Engineer: The target is a phosphoesterase from Turicibacter, possibly one domain of it: MKIGVISDTHNVLRDDVLIYLKECDYIIHAGDVCKEEIIERLNEIANTFVVRGNNDKFEGLPDYLELEMNELLIYVVHDKKDIPKHVDNFDLVIYGHSHKYEYEVKDGVVYLNPGGCGRRRFSLSLTMAIVTIEDKEIKVTRINLED

The starting design is a 75-residue minibinder: QTPEELEAEFKEILADPKGPVEVAPELMLKIVRALGKRGNKRLLRYAKMFNFNQKSFMSPEEYAEIAALIEELLQ

Predicted complex (target, then binder):
């Protein structure tokens, strides 16, 4: 199972992002989509799970999701500050907001910010992640979206 | 269909990796009510996202009815 993990597209869906996502079984978007049409485009590629970011002005998205994929539990929320204190029953926690790629394993839980993959901001790299799940093992691959 | 069977059907729909899956508004209402009866807030949040993702396949009135019920049940 291969999951494309993106965040903070901010009205931009780059062609290189789409190329990587086409290889995925599912897409997780950690919020700040900003244009609803981006969600439509992502769902044309693969089944897409989306949470609301602080800049998503339209109504209807959940503030967080608790996903189950291949018997693994995944928590998705836009802002790291909104991660519950007790997530040790989850295998993977995904967030966004900062536009900075972050990867950490703490107490058996993988914490992942895929970074921003939309508009280039000053010194921030554009990134996404590919999460591969095989035999209940999680592998996270950072993708640098340069030029 | 029992609430348990409707919950299981929704889990099967969510597990499909490809493209938008359309669920008729009548069936979506039955699923949401079943999730409410079972107290399954995890799947109700899924249903919120799923209903949003398929809203172009419904009338605004159908979408709004389902969305309002989901919000009520999540409270």
């Amino acid at each position: 199972m291969k999951i494309g993990v993106i965040s903070d597209t901010h009205n931009v869906l780059r062609d290189d992002v789409l190329i990587y996502l086409k290889e995925c079984d599912y897409i997780i978007h950690a919020g700040d989509v900003c244009k609803e049409e981006i969600i439509e485009r992502l769902n044309e590629i693969a089944n897409t799970f989306v949470v609301r970011g602080n800049n998503d002005k339209f109504e209807g998205l959940p503030d967080y999701l608790e996903l189950e994929m291949n018997e693994l539990l995944i928590y998705v929320v836009h802002d790291k500050k909104d991660i519950p204190k007790h997530v040790d029953n989850f295998d993977l926690v995904i967030y966004g907001h900062s536009h900075k790629y972050e990867y950490e394993v703490k107490d058996g839980v993988v914490y992942l910010n895929p970074g921003g993959c939309g508009r280039r901001r000053f010194s921030l790299s554009l990134t996404m992640a590919i999460v591969t799940i095989e035999d209940k093992e999680i592998k996270v691959t950072r993708i640098n979206l340069e030029d | 269909q029992t609430p348990e069977e409707l919950e299981a059907e929704f889990k099967e729909i969510l597990a499909d990796p490809k493209g938008p899956v359309e669920v008729a508004p009548e069936l979506m209402l039955k699923i949401v009510r079943a999730l409410g009866k079972r107290g399954n807030k995890r799947l109700l949040r899924y249903a919120k996202m799923f209903n949003f993702n398929q809203k172009s396949f419904m009338s605004p009135e159908e979408y709004a009815e389902i969305a309002a019920l989901i919000e009520e049940l999540l409270q």

Where do they meet?

Analyst: Binder helix 3 lies across the target's hydrophobic I39, F49, F58, L61 and P62, with salt bridges to target E36 and E66 at either end. The end of binder helix 1 and the following loop touch target D25 and Y26. Every structure and change in binding discussed here is predicted rather than measured.

Engineer: Call the best design so far the template. What does G19->W + F52->H do to the binder?

Analyst: G19, in the loop, has no steady partner, while F52 in helix 3 rests against target E36, I39, F58, G60 and L61. The modelled interaction gets much weaker, with no reliable pose. Histidine may be too polar there, or the loop may need glycine's flexibility.

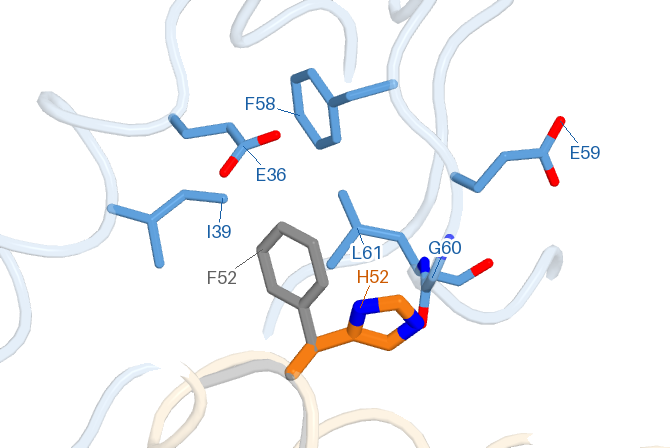
F52->H laid onto the template's pose near target I39, F58 and L61, with the old side chain gray, the new one orange and target residues blue. Throughout, dashed lines are the polar contacts of just the one model drawn; the text follows the consensus of the predictions, so the two can differ.

Engineer: What about P17->Y + F52->Y?

Analyst: Loop residue P17 lies against target D25 and Y26, and F52 fills the patch by target F58. This design scores below the template. The binder shifts: Y17 meets target P62, and Y52 moves to target F49 and L67, hydrogen-bonding to the E68 backbone. Binder R45 loses its salt bridge to target E66. Either mutation could drive the shift.

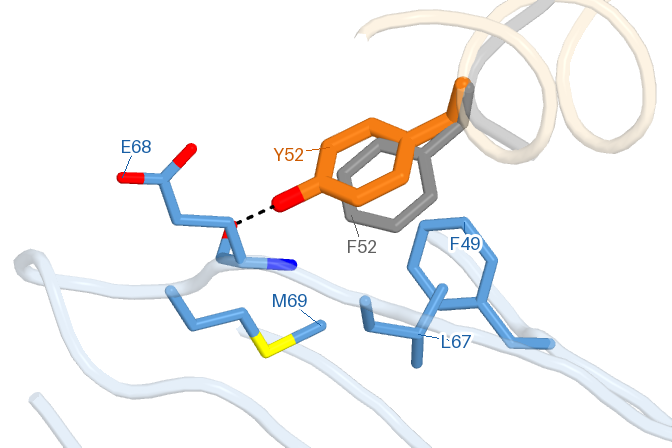
F52->Y near target F49, L67 and E68, with the old binder laid onto the new pose.

Engineer: And D16->N + R42->N?

Analyst: D16 in the loop grazes target Y26 and N47, and R42 in helix 3 leans on target E66. Predicted affinity falls. N16 makes a backbone hydrogen bond to target N47 and N42 bonds to the E66 backbone, but binder R45's salt bridge disappears. Poorer charge pairing may outweigh the new bonds.

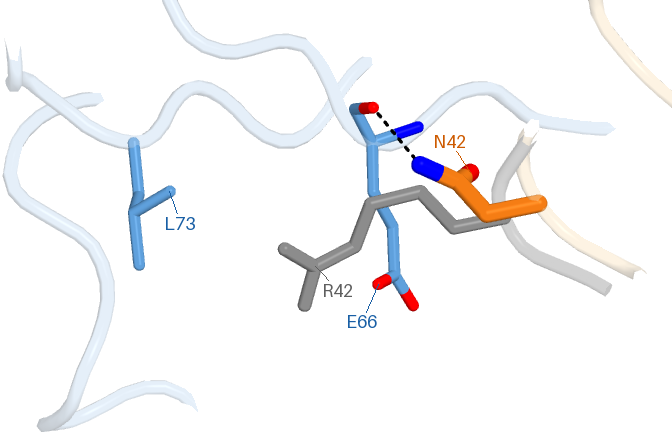
R42->N beside target E66 and L73.

Engineer: How does R45->W fare?

Analyst: R45, in helix 3, lies against target Y64, hydrogen-bonds to it and pairs with target E66. The modelled interface deteriorates sharply, leaving no dependable pose. Tryptophan's rigid, uncharged bulk probably cannot reproduce arginine's polar contacts.

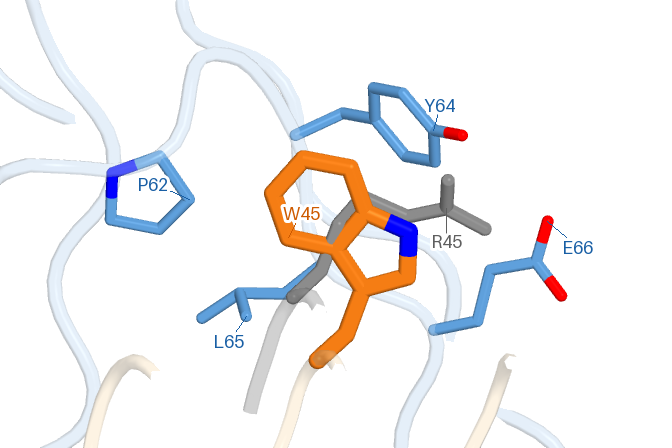
R45->W near target P62, Y64 and E66.

Engineer: And R42->E?

Analyst: R42 sits against target E66. Reversing its charge is predicted to impair binding severely. The binder's placement becomes uncertain, plausibly because the two carboxylates repel each other.

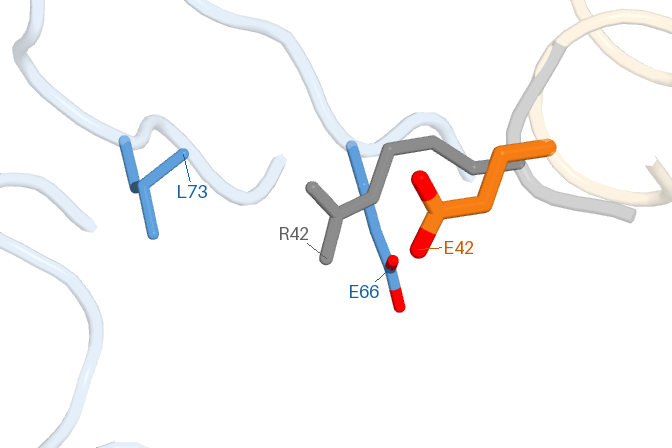
R42->E beside target E66 and L73.

Engineer: What happens with D16->T + N53->I?

Analyst: D16 skims target Y26 and N47, while N53 in helix 3 touches target N43 and hydrogen-bonds to the T48 backbone. Predicted affinity rises, and this becomes the template. T16 makes a backbone hydrogen bond to target N47, I53 nestles against target I39, N43 and V50, and binder F52 gains contact with target E59. Isoleucine probably suits those aliphatic neighbours, though neither mutation is isolated.

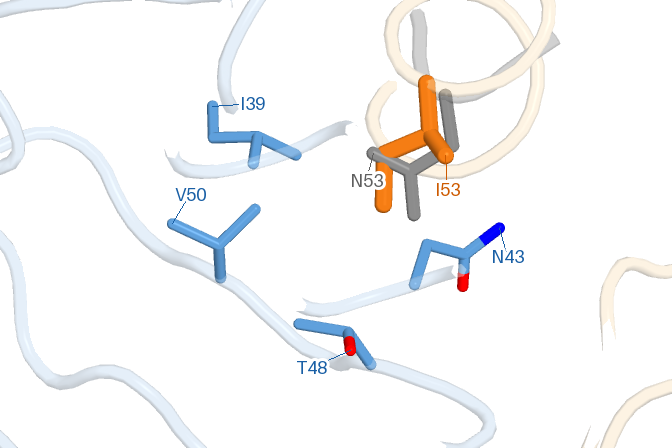
N53->I among target I39, N43, T48 and V50.

Engineer: And A15->V + P20->K?

Analyst: A15, ending helix 1, has a backbone hydrogen bond to target Y26, and P20 in the loop brushes target N43 and E44. The modelled interface improves, so both mutations carry forward. V15 keeps that bond, K20 hardly reaches E44, and binder R42 loses a hydrogen bond to the target's E66 backbone. These contacts don't explain the gain.

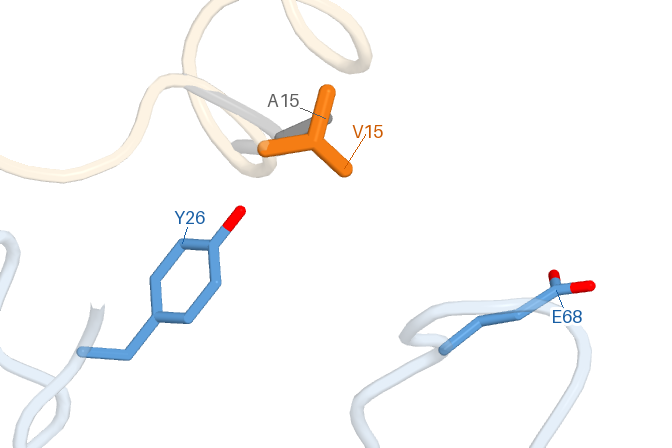
A15->V near target Y26 and E68.

Engineer: What comes of K48->R + M49->E?

Analyst: Both are in helix 3, K48 against target G60, L61 and P62, and M49 against target F49, V50 and P62. The design scores far below the template and has no trustworthy pose. Burying glutamate on a hydrophobic surface is the likelier cost, but arginine may contribute.

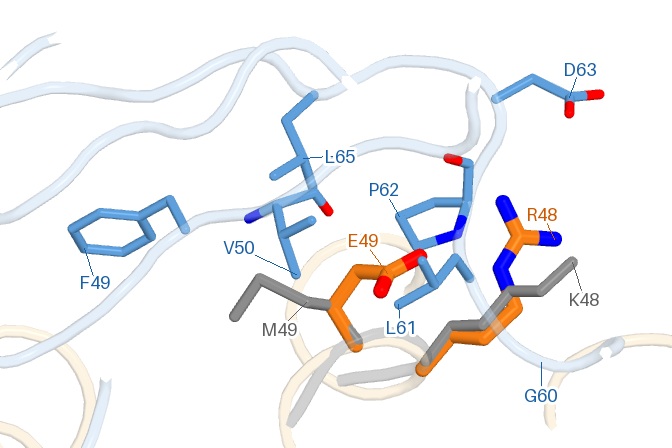
K48->R + M49->E laid onto the template's pose near target F49, V50, L61 and P62.

Engineer: And K55->N?

Analyst: K55, in helix 3, forms a salt bridge with target E36. Predicted affinity falls steeply. N55 scarcely touches E36, and binder F52 loses contact with target E59. Asparagine apparently lacks the reach and charge to anchor this end.

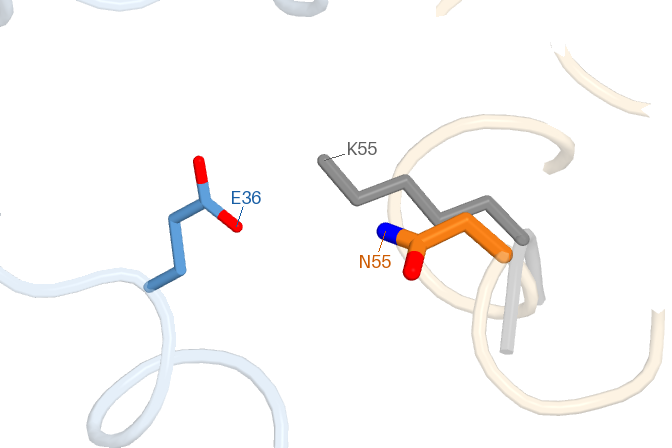
K55->N beside target E36.

Engineer: How about L14->F + R45->Y?

Analyst: L14 in helix 1 touches target F49 and makes a backbone hydrogen bond to target N47. R45 contacts and hydrogen-bonds to target Y64. The modelled interaction gets weaker. Both new rings keep the packing partners, but both hydrogen bonds go, although binder I13 gains a backbone bond to N47. The lost bonds may account for the decline.

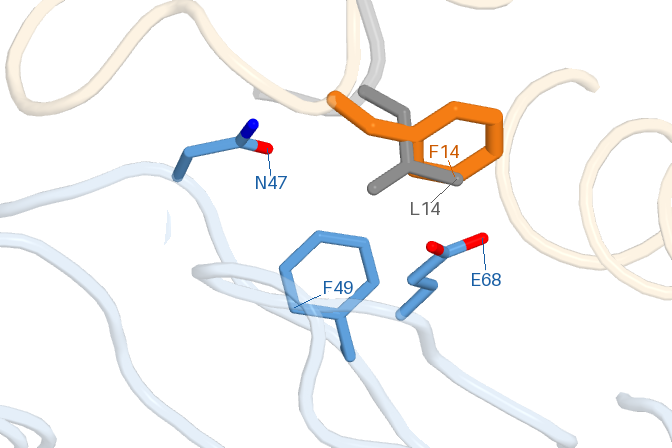
L14->F near target N47, F49 and E68.

Engineer: And K18->E + Y46->R?

Analyst: K18 in the loop touches target A46 and hydrogen-bonds to the target's K22 backbone, while Y46 in helix 3 rests on target F49. The pair is predicted to impair binding greatly, and no reliable pose emerges. Glutamate cannot donate lysine's hydrogen bond, and arginine may cover F49 poorly, so either could be responsible.

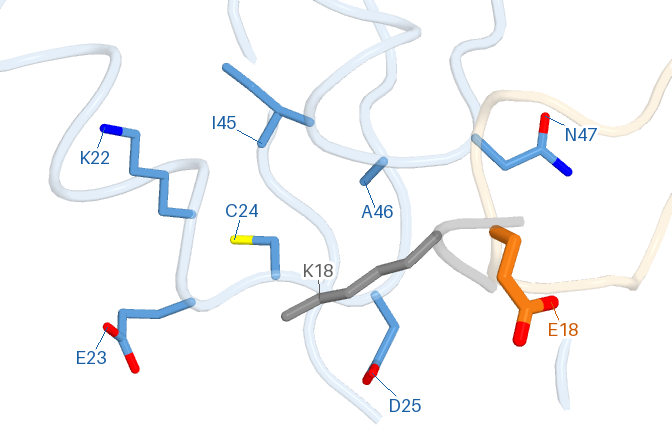
K18->E near target K22, D25 and A46.

Engineer: What does R42->T + F52->H give?

Analyst: R42 now has a salt bridge to target E66, and F52 contacts target E36 and F58 through L61. The modelled interface deteriorates badly, with the pose unresolved. Threonine cannot form that bridge and histidine offers less hydrophobic surface, so both ends of the helix may suffer.

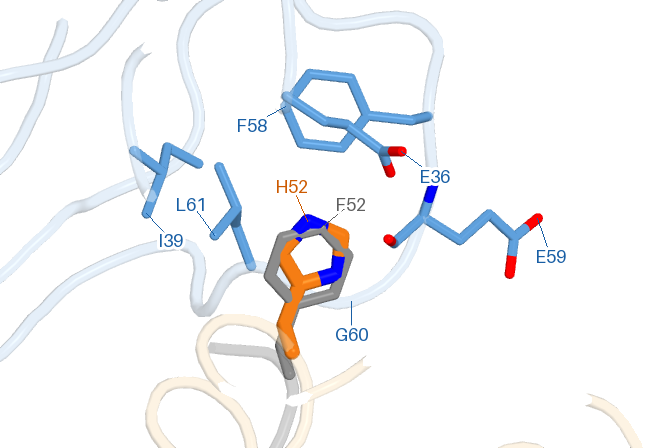
F52->H near target E36, F58 and L61.

Engineer: And K48->W + F52->L?

Analyst: K48 lies along target G60 to P62, and F52 meets the same loop and target E36. This scores far below the template, without a convincing pose. Tryptophan may crowd the loop, or leucine may fit worse than a flat ring.

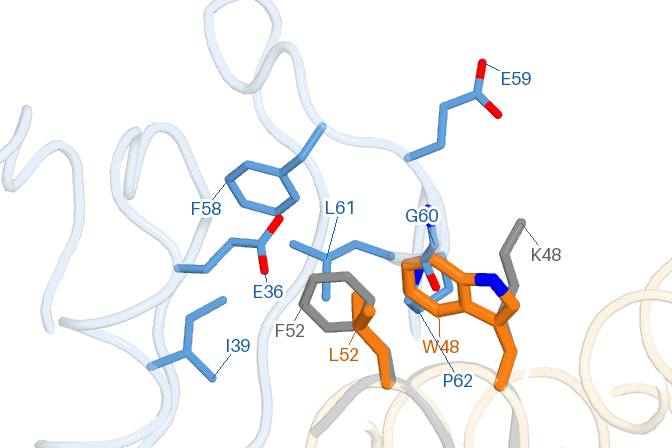
K48->W + F52->L laid onto the template's pose near target F58, G60, L61 and P62.

Engineer: What about Y63->R?

Analyst: Y63, in helix 4, only brushes target G60. The modelled interaction gets much weaker. R63 has no steady target contact. Binder Y46 gains contact with target L65 and bonds to the E66 and L67 backbones, while binder L14 leaves target F49 and binder M49 leaves target V50. The effect looks indirect, perhaps because Y63 helps position the binder's helices.

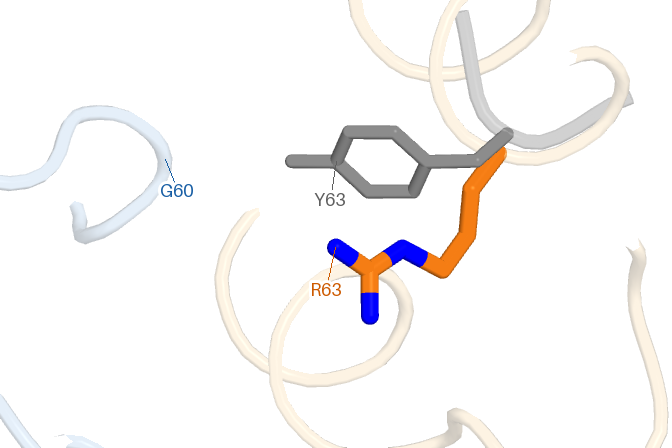
Y63->R near target G60.

Engineer: And M49->V?

Analyst: M49 spans target F49, V50 and P62. Predicted affinity falls sharply. V49 touches target P62 and L65 instead, and binder Y46 picks up target E66 and L67. Binder L14 loses target F49, and binder F52 loses target E59. A short, branched side chain probably cannot reach as far into this surface as methionine.

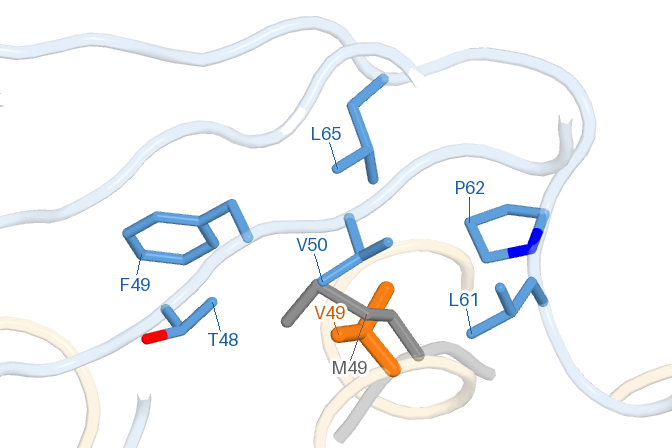
M49->V among target F49, V50, P62 and L65.

Engineer: How does P17->E do?

Analyst: In this template, P17 lightly touches target D25 and Y26. The mutation is predicted to impair binding. E17 just grazes target N47, and binder L14 loses both its backbone bond to N47 and its contact with target F49. Proline's rigidity may keep the neighbouring backbone in place.

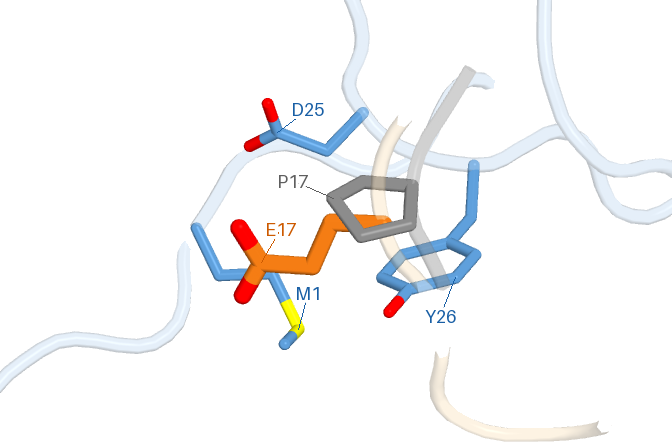
P17->E near target M1, D25 and Y26.

Engineer: And F52->Y alone?

Analyst: F52 sits against target E36 and F58 through L61. The modelled interaction gets stronger, and the mutation is kept. Y52 retains most of that packing and adds a hydrogen bond to target E36. Tyrosine seems to suit a hydrophobic patch with an acidic rim. Its earlier decline alongside P17->Y may therefore reflect that partner or the different template.

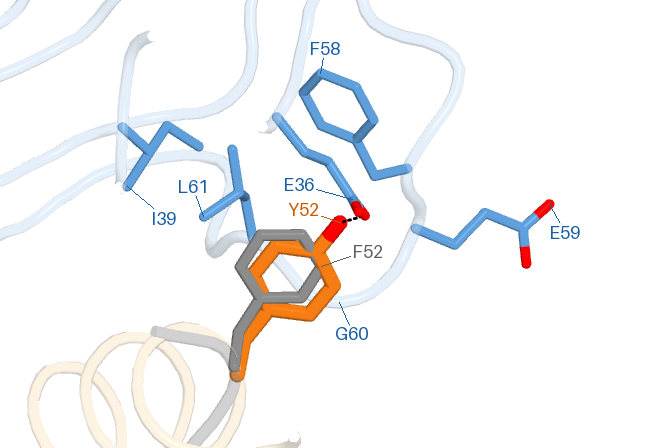
F52->Y near target E36, F58, G60 and L61.

Engineer: Which design is best overall?

Analyst: The one carrying A15->V + D16->T + P20->K + F52->Y + N53->I, which scores far above the start: QTPEELEAEFKEILVTPKGKVEVAPELMLKIVRALGKRGNKRLLRYAKMFNYIQKSFMSPEEYAEIAALIEELLQ

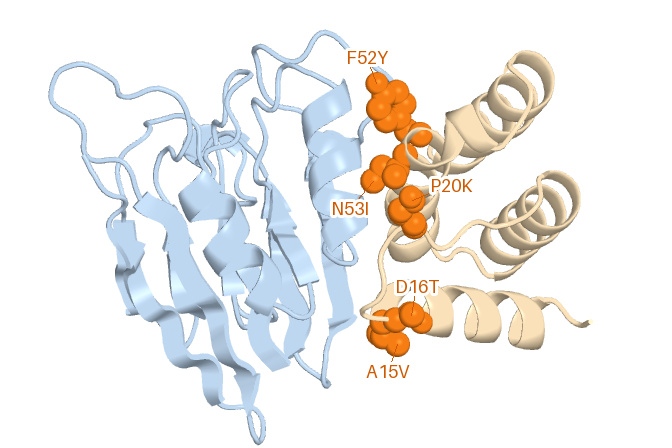
The final complex, with the target pale blue, the binder pale orange and side chains that differ from the start as orange spheres.

Engineer: What does this target want from a binder?

Analyst: The predictions favor a helix with a hydrophobic centre and positive ends. In the centre, binder Y46 and a long, flexible M49 cover target F49, I53 meets target I39, and Y52 lays its ring by target F58 and L61 while bonding to E36. At the ends, binder R42 and K55 pair with target E66 and E36. Between them, binder R45 hydrogen-bonds to target Y64 and K48 follows the target's G60 to P62 loop. Binder residues 14 to 17 add backbone hydrogen bonds to target Y26 and N47, with proline preferred at 17.

The predictions disfavor an acid at binder position 42, tryptophan at 45, a short branched residue at 49, a short neutral one at 55, and arginine in place of Y63, despite its slight contact. Histidine or leucine at 52 and charges at 46 or 49 also look risky, though that evidence comes only from paired mutations.